Engineer: The target is an SCP-2 sterol transfer family protein from Actinomycetota; the chain used may be one domain of it.

Target sequence: MSKYLWLSKEWIDESAKLAEGQPERQGATARIQYRIEGGPDGNILYYWIIENGKLIESDLGELDGSEITLVQNYDDAVKIQKLQLDANAAFMQGRMKVEGNIGKLMSLLPVTNSPEYRQLQKDILEITQF

Starting binder, a minibinder of 88 residues: SRAKRELIRAFRDLYNYFKARGAPSAKPMAQILDFLITSDNDTEIKAVMDPFLGRKAFLLRAVGASPELRELFDRLERAFREWLEELS

In silico complex, binder last:
């Protein structure tokens, strides 16, 4: 299996391809900005636009009209990506900052706790070079 | 509603307990408290409260369990149950 440098454009695109198999989930709609700070390449911005459980767009950079911004330091983001730290646990521990609509982020938990999404996380990890 | 006001008060008291001890969890708790106060979206309130309460064991370890802390959690859990009953 080919591996792609984490947070590269190629990694974003290949992760999006893997996400195509996610089931439709009515109402699971969000414009999500990720900001990862303090890594070897400085701060990295990327985003996901999700409509009814489906990834519609992802890319590097800043998302106009983001509803939720997730801010993580690089080391914790690596642990989350490696499935060594649960993202909700990181938030509760004060290790991830959430800006914007916290309630909307949490309303996506049925999606993020689903077996399909957990398999997606594993599939993405398999293609990720840190 | 009365149940929602009690939910907010119970959460605030728990937040103040964590804040007084300088716990890092006080930061996300402040965000949750503000959300509870300002939101009318029952689905989102439930979505915030369920995972928070699911981390009870972690939160007890973070500041050290005490009879006062356990009572604060018991009050919060009762308030949440009563609020949920109003929704049904």
């Amino acid at each position: 299996m080919s591996k792609y440098l984490w947070l590269s454009k190629e990694w974003i695109d290949e992760s999006a391809k893997l996400a195509e198999g996610q089931p439709e989930r009515q109402g699971a709609t969000a414009r999500i900005q990720y900001r990862i700070e303090g890594g070897p390449d400085g701060n990295i911005l990327y985003y996901w636009i999700i409509e009814n459980g489906k990834l519609i767009e992802s890319d590097l950079g800043e998302l106009d009209g983001s509803e939720i911004t997730l801010v993580q330091n690089y080391d914790d983001a690596v642990k989350i990506q490696k499935l060594q730290l649960d993202a909700n646990a990181a938030f509760m521990q004060g290790r991830m900052k959430v800006e914007g609509n916290i309630g909307k982020l949490m309303s996506l938990l049925p999606v993020t706790n689903s077996p399909e999404y957990r398999q997606l996380q594993k599939d993405i990890l398999e293609i990720t070079q840190f | 509603s009365r149940a929602k006001r009690e939910l907010i008060r119970a959460f605030r008291d728990l937040y103040n307990y964590f804040k007084a001890r300088g716990a890092p969890s006080a930061k996300p708790m402040a965000q949750i408290l503000d959300f509870l106060i300002t939101s009318d979206n029952d689905t989102e309130i439930k979505a915030v409260m369920d995972p928070f309460l699911g981390r009870k064991a972690f939160l007890l370890r973070a500041v050290g369990a005490s009879p006062e802390l356990r009572e604060l959690f018991d009050r919060l859990e009762r308030a949440f149950r009563e609020w949920l009953e109003e929704l049904s």

Everything said here about structure, contacts and outcome comes from computed models of the complex, judged at the interface, and not from a measurement.

Trial 1 is K27R, on helix 2 of the binder. What does Lys27 touch, and what does the mutation do?

Analyst: The starting design is the running best here, and its predicted placement on the target is too uncertain to assign Lys27 any contact. With Arg27 the design scores about level with it, so the running best stays as it is. The placement remains uncertain. The swap keeps the positive charge, which may be why little changes.

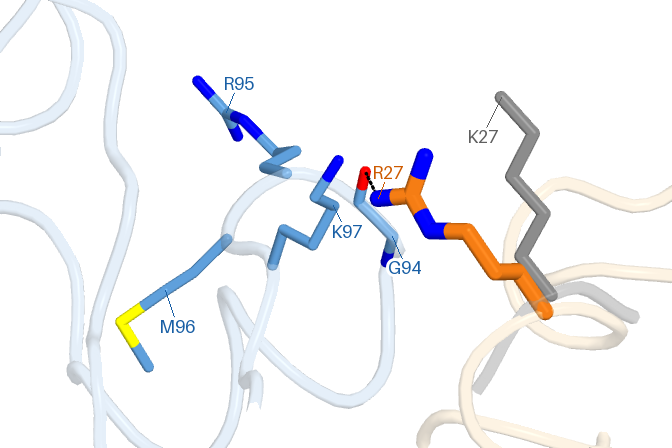
Close-up of K27R, with the old side chain in gray, the new one in orange and the target's Gly94, Arg95, Met96 and Lys97 in blue. Here and below, any dashes link polar atoms that lie close in one sampled model; the text follows the consensus of the predictions, so the two can differ.

Engineer: Trial 2 is F35V, also on helix 2, again made on the starting design. Phe35 has no contact that can be trusted either. How does valine fare?

Analyst: It scores below the running best, so Phe35 stays. The model still doesn't settle on one way of docking, so contacts can't explain the drop. Valine is smaller and lacks the aromatic ring, and that loss of nonpolar bulk is a possible reason.

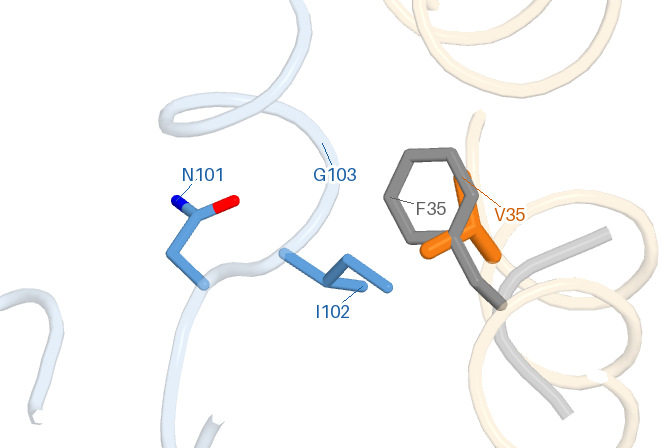
Close-up of F35V, with the target's Asn101, Ile102 and Gly103 drawn.

Engineer: Trial 3 makes two mutations together on helix 3 of the binder, A47Y and R55Q. Neither Ala47 nor Arg55 has a contact to rely on. What happens?

Analyst: The pair scores far above the running best and replaces it. The model now commits to a docked position. Tyr47 lies against the target's Met106, Ser107 and Pro110, while Gln55 sits on Ala89 and Met92 and hydrogen-bonds to Gln93. A broad aromatic ring and an uncharged polar side chain plausibly suit these two spots, but nothing here separates one mutation's share from the other's.

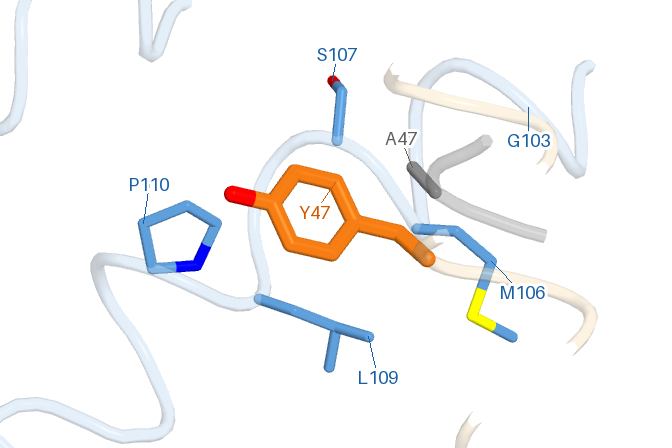
Close-up of A47Y, with the target's Gly103, Met106, Ser107, Leu109 and Pro110 drawn.

Engineer: Trial 4 is P28M on helix 2. In the new running best, Pro28 touches the target's Phe91, Met92 and Gly94. Does methionine do as well there?

Analyst: No, it scores below the running best, and Pro28 is kept. Met28 still reaches Phe91 and Met92 but gives up Gly94. Further along, the binder's Glu44 loses its contact with Gly103, and Tyr47 loses Met106. The longer, more flexible side chain may fit less neatly than compact proline.

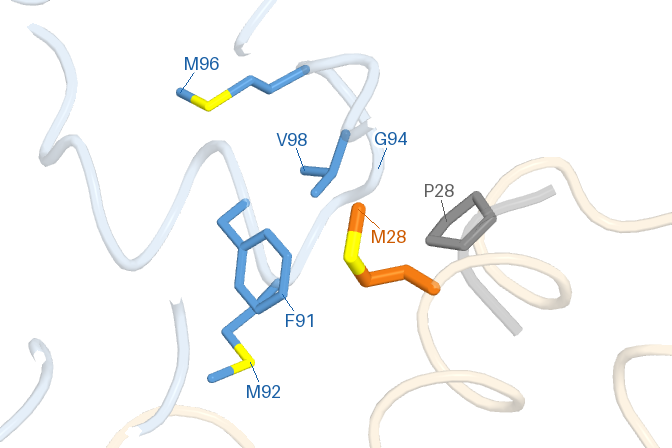
Close-up of P28M, with the target's Phe91, Met92, Gly94, Met96 and Val98 drawn.

Engineer: Trial 5 is F58N on helix 3. Phe58 rests against the target's Gln93. What does asparagine do?

Analyst: The variant scores below the running best, so Phe58 remains. Asn58 makes no lasting contact with the target. It is smaller and polar, so the likely cost is the nonpolar surface that Phe58 lays against Gln93.

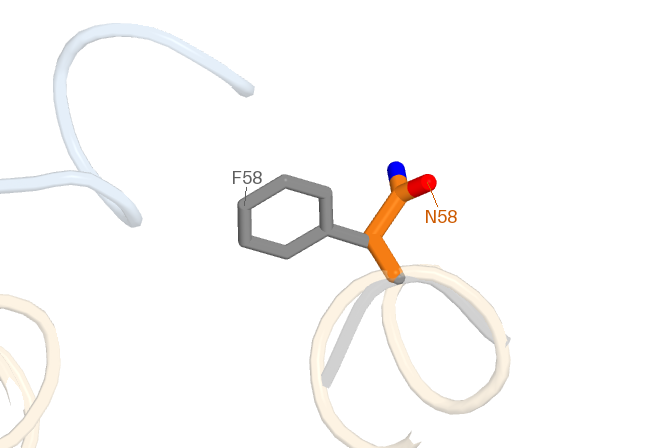
Close-up of F58N, with the old binder laid onto the new pose and no target residue close enough to be drawn.

Engineer: Trial 6 is V48A on helix 3, a trim from valine to alanine. Val48 touches the target's Met106. Where does this land?

Analyst: Above the running best, so Ala48 is carried forward. Ala48 still touches Met106, and now the binder's Glu44 does too. A smaller residue at 48 may leave room for its neighbor to come closer.

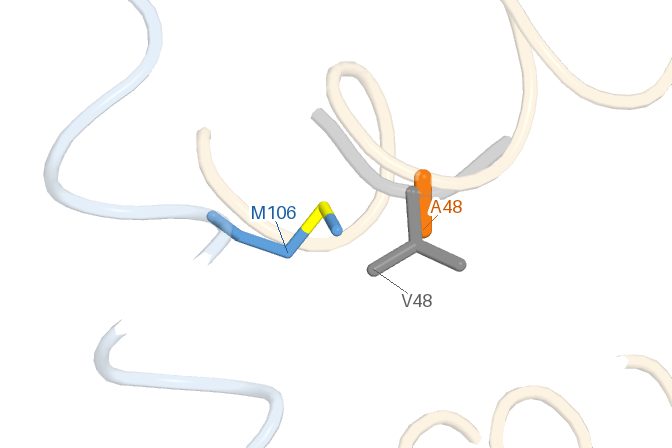
Close-up of V48A, with the target's Met106 drawn.

Engineer: Trial 7 is E44L, one helical turn before Ala48. Glu44 now touches Met106 with a charged side chain. What does leucine change?

Analyst: The design improves again, scoring above the running best, and Leu44 is kept. It touches both Met106 and Ser107 on the target. Trading a negative charge for a nonpolar side chain beside a methionine is the probable reason.

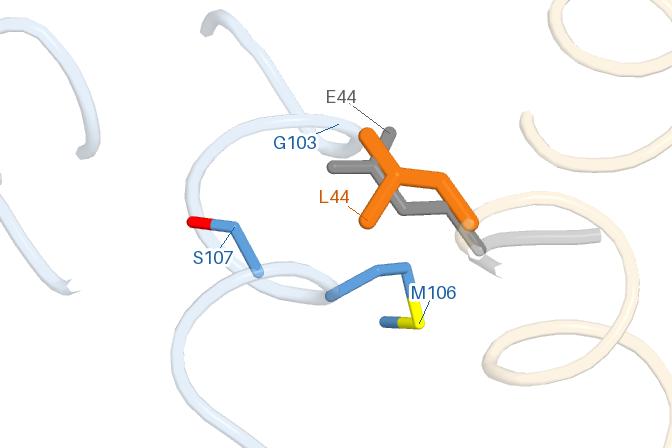
Close-up of E44L, with the target's Gly103, Met106 and Ser107 drawn.

Engineer: Trial 8 is F52Y on helix 3. Phe52 sits against the target's Met92, and tyrosine adds only a hydroxyl. Does that matter?

Analyst: A great deal, by the prediction: the variant scores far below the running best, and Phe52 stays. Tyr52 still touches Met92. Around it, the binder's Ser25 gains a hydrogen bond to the backbone of Met92, and Ile32 trades Met92 for Phe91 and Met106. Phe35 loses Ile102, and Ala48 loses Met106. A polar hydroxyl in a nonpolar spot may be the problem, though these mixed contacts don't account for so large a drop.

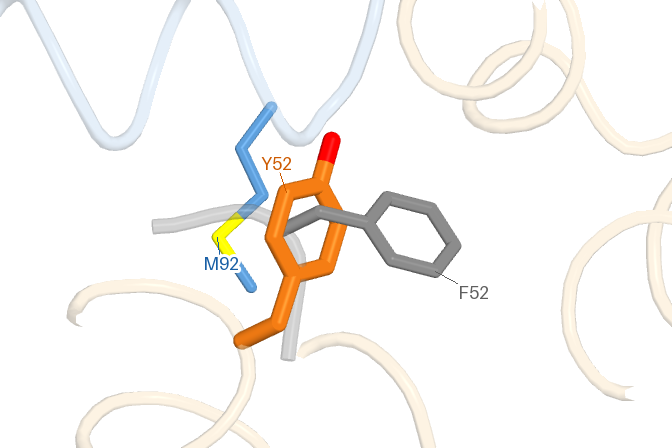
Close-up of F52Y, with the target's Met92 drawn.

Engineer: Trial 9 combines F35G on helix 2 with Q55Y on helix 3. Phe35 touches the target's Ile102 and Gly103. Gln55 touches Ala89 and Met92 and hydrogen-bonds to Gln93. What comes of the pair?

Analyst: It scores far below the running best, and both original residues stay. The model no longer holds a dependable docked position, so neither new residue can be given contacts. Glycine removes the whole Phe35 side chain, and tyrosine replaces a well-placed glutamine. Either could be responsible, and the trial can't say which.

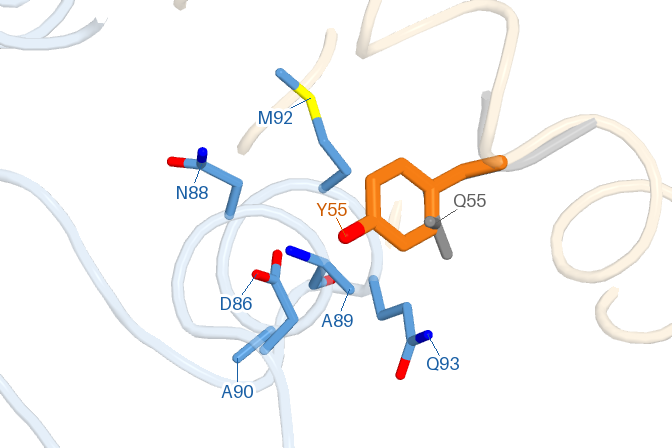
Close-up of Q55Y, with the variant laid onto the earlier design's pose and the target's Asp86, Asn88, Ala89, Ala90, Met92 and Gln93 drawn.

Engineer: Trial 10 pairs P28W on helix 2 with L59F on helix 3. Pro28 touches Phe91, Met92 and Gly94 of the target, while Leu59 only grazes Met92. How do two larger aromatic residues do?

Analyst: They score far below the running best, so Pro28 and Leu59 are retained. Once more the predicted docking becomes unreliable, and no new contacts can be read. Tryptophan is much bulkier than proline, so crowding at 28 is a reasonable suspicion, but L59F arrives with it and may share the blame.

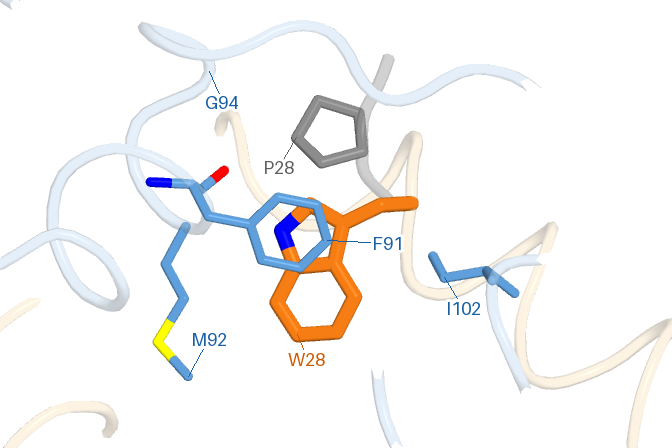
Close-up of P28W, with the target's Phe91, Met92, Gly94 and Ile102 drawn.

Engineer: Trial 11 is P51M on helix 3. Pro51 touches only the target's Met92. What does a long, flexible side chain do there?

Analyst: It scores above the running best, and Met51 is carried forward. Met51 reaches Asn88, Phe91, Met92 and Met106. Elsewhere on the binder, Ser25 gains a hydrogen bond to the backbone of Met92, Leu44 reaches Pro110 and Tyr47 reaches Asn113. Some contacts go: Pro28 leaves Gly94, Phe35 leaves Ile102 and Ala48 leaves Met106. The longer nonpolar side chain covers more of the target, which probably outweighs those losses.

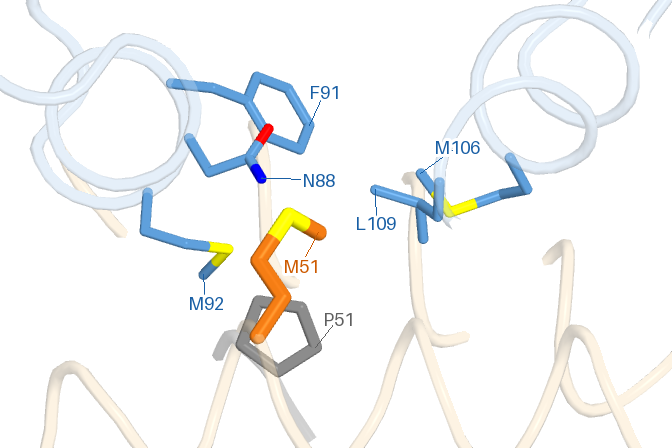
Close-up of P51M, with the target's Asn88, Phe91, Met92, Met106 and Leu109 drawn.

Engineer: Trial 12 brings K27R back, this time together with F52V. In the running best, Lys27 has no lasting contact with the target, and Phe52 touches Met92. What is the result?

Analyst: The pair scores above the running best, and both mutations are kept. Arg27 hydrogen-bonds to the backbone of the target's Gly94 and lies along Lys97. Val52 keeps the contact with Met92, while the binder's Gln31 loses Phe91. Arginine's extra hydrogen-bonding capacity may help now that the docking is defined, but the gain belongs to the pair. The prediction doesn't show what either does alone in this design.

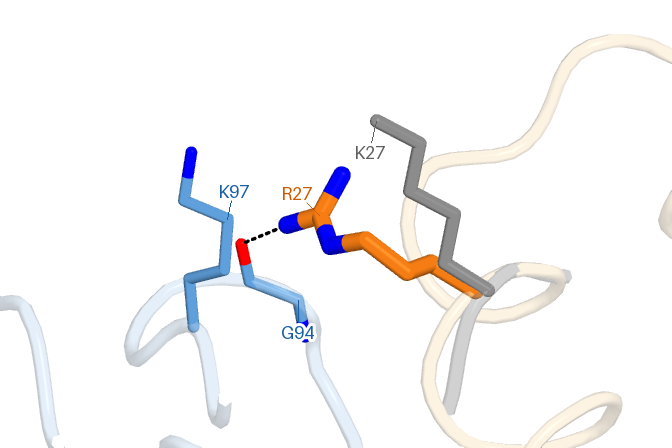
Close-up of K27R, with the target's Gly94 and Lys97 drawn.

Engineer: Trial 13 joins Q31D on helix 2 with F58Y on helix 3. Gln31 hydrogen-bonds to the backbone of the target's Val98 and touches Ile102. Phe58 touches Gln93. Which way does it go?

Analyst: Far below the running best, so Gln31 and Phe58 stay. Asp31 loses the hydrogen bond and keeps only a marginal contact with Ile102, whereas Tyr58 still touches Gln93. Met29 and Ile32 of the binder pick up some contacts, but Ser25 loses its hydrogen bond to Met92, Arg27 leaves Lys97 and Met51 leaves Met106. Aspartate is shorter and negatively charged, which fits the loss at 31, though F58Y can't be cleared.

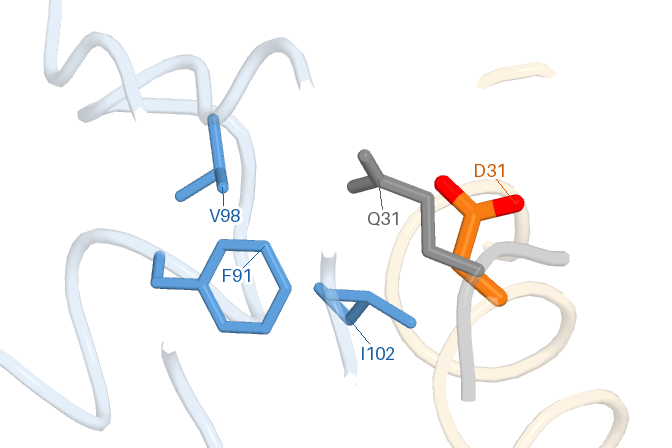
Close-up of Q31D, with the target's Phe91, Val98 and Ile102 drawn.

Engineer: Trial 14 tries P28M again, now on the improved design. Pro28 touches Phe91 and Met92 of the target. Does the new setting change the answer?

Analyst: The variant scores far below the running best, a larger drop than in trial 4, and Pro28 stays. Met28 touches the same two residues. What disappears is nearby: the hydrogen bond from Ser25 to the backbone of Met92, and the contact between Arg27 and Lys97. The bulkier, more flexible side chain may disturb these neighbors.

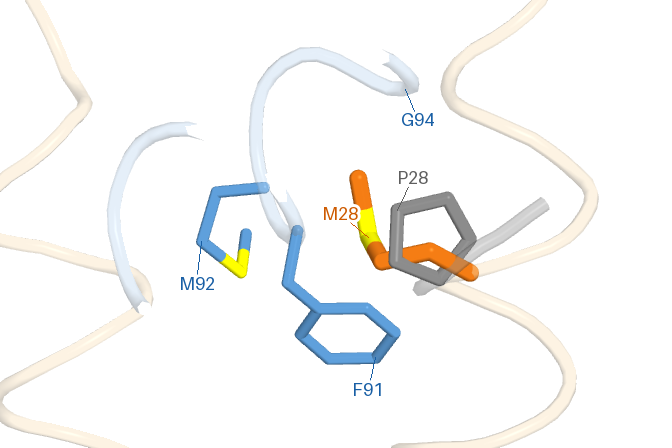
Close-up of P28M, with the target's Phe91, Met92 and Gly94 drawn.

Engineer: Trial 15 is P28H, at the same position and with the same starting contacts, Phe91 and Met92. Can histidine's polar ring find something useful?

Analyst: It does find a partner, yet the design scores far below the running best, and Pro28 is kept. His28 touches Phe91 and Val98 and hydrogen-bonds to the backbone of the target's Met96. In exchange, it gives up Met92, Ser25 loses its hydrogen bond there, Arg27 leaves Lys97 and Met51 leaves Leu109. One new hydrogen bond probably doesn't repay that many losses.

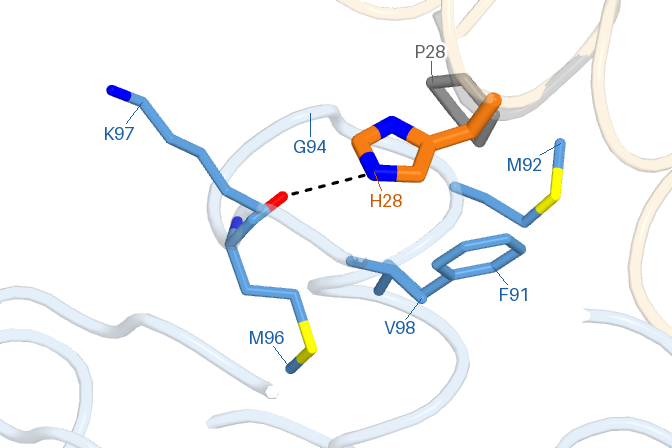
Close-up of P28H, with the target's Phe91, Met92, Gly94, Met96, Lys97 and Val98 drawn.

Engineer: Trial 16 makes A48Q and Q55R together on helix 3. Ala48 only brushes the target's Met106 and Leu109. Gln55 touches Ala89 and Met92 and hydrogen-bonds to Gln93. What happens?

Analyst: The pair scores far below the running best, and neither mutation is kept. Gln48 sits against Met106. Arg55 forms a salt bridge with the target's Asp86 and still touches Ala89 and Met92, but the hydrogen bond to Gln93 is gone. Met51 loses both Met106 and Leu109. The larger, polar residue at 48 may crowd Met51, but the two mutations can't be judged separately.

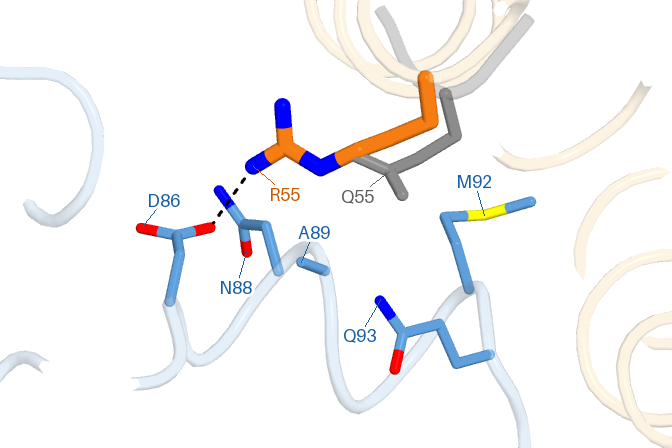
Close-up of Q55R, with the target's Asp86, Asn88, Ala89, Met92 and Gln93 drawn.

Engineer: Which design stands as the overall best?

Analyst: The one from trial 12. It carries K27R, E44L, A47Y, V48A, P51M, F52V and R55Q, and it scores far above the starting design, with a confidently predicted interface.

Final design: SRAKRELIRAFRDLYNYFKARGAPSARPMAQILDFLITSDNDTLIKYAMDMVLGQKAFLLRAVGASPELRELFDRLERAFREWLEELS

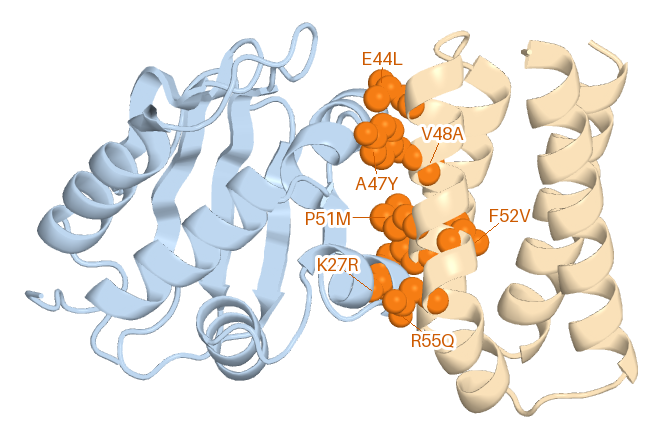
The whole final complex, with the target in pale blue, the binder in pale orange and the side chains that differ from the start as orange spheres.

Engineer: What does this target want from a binder?

Analyst: The predictions favor two binder helices laid over a largely nonpolar patch, with a few hydrogen bonds around it.

Helix 3 covers much of that patch. Position 51 favors a long, flexible nonpolar side chain: Met51 reaches Asn88, Phe91, Met92, Met106 and Leu109. Position 44 favors leucine over a charged glutamate, beside Met106, Ser107 and Pro110. Position 48 favors a small residue, since alanine beats valine. At 52, a nonpolar side chain against Met92 looks best: tyrosine does badly, and valine does well alongside K27R. Phe58 is worth keeping against Gln93, as asparagine is worse there and tyrosine fails in a pair. Tyr47, on Leu109, Pro110 and Asn113, and Gln55, bonded to Gln93, arrive together, so their separate worth is unknown. Tyrosine and arginine at 55 each appear only in failing pairs.

On helix 2, position 28 gives the most consistent lesson: keep the compact proline. Methionine falls short twice, histidine once, and tryptophan in a pair. Phe35, against Gly103 and Met106, also looks worth keeping, though the evidence is an early trial without a clear docking and a pair. Around them, Ser25, Arg27 and Gln31 hydrogen-bond to the backbone of Met92, Gly94 and Val98. Arg27's benefit is seen only alongside F52V, and Gln31's value is suggested by a pair.

What to avoid is bulk at 28, polar groups facing Met92 from 52, and charge facing Met106 from 44. A new hydrogen bond or salt bridge is also a poor bargain, by these predictions, when the surrounding contacts give way.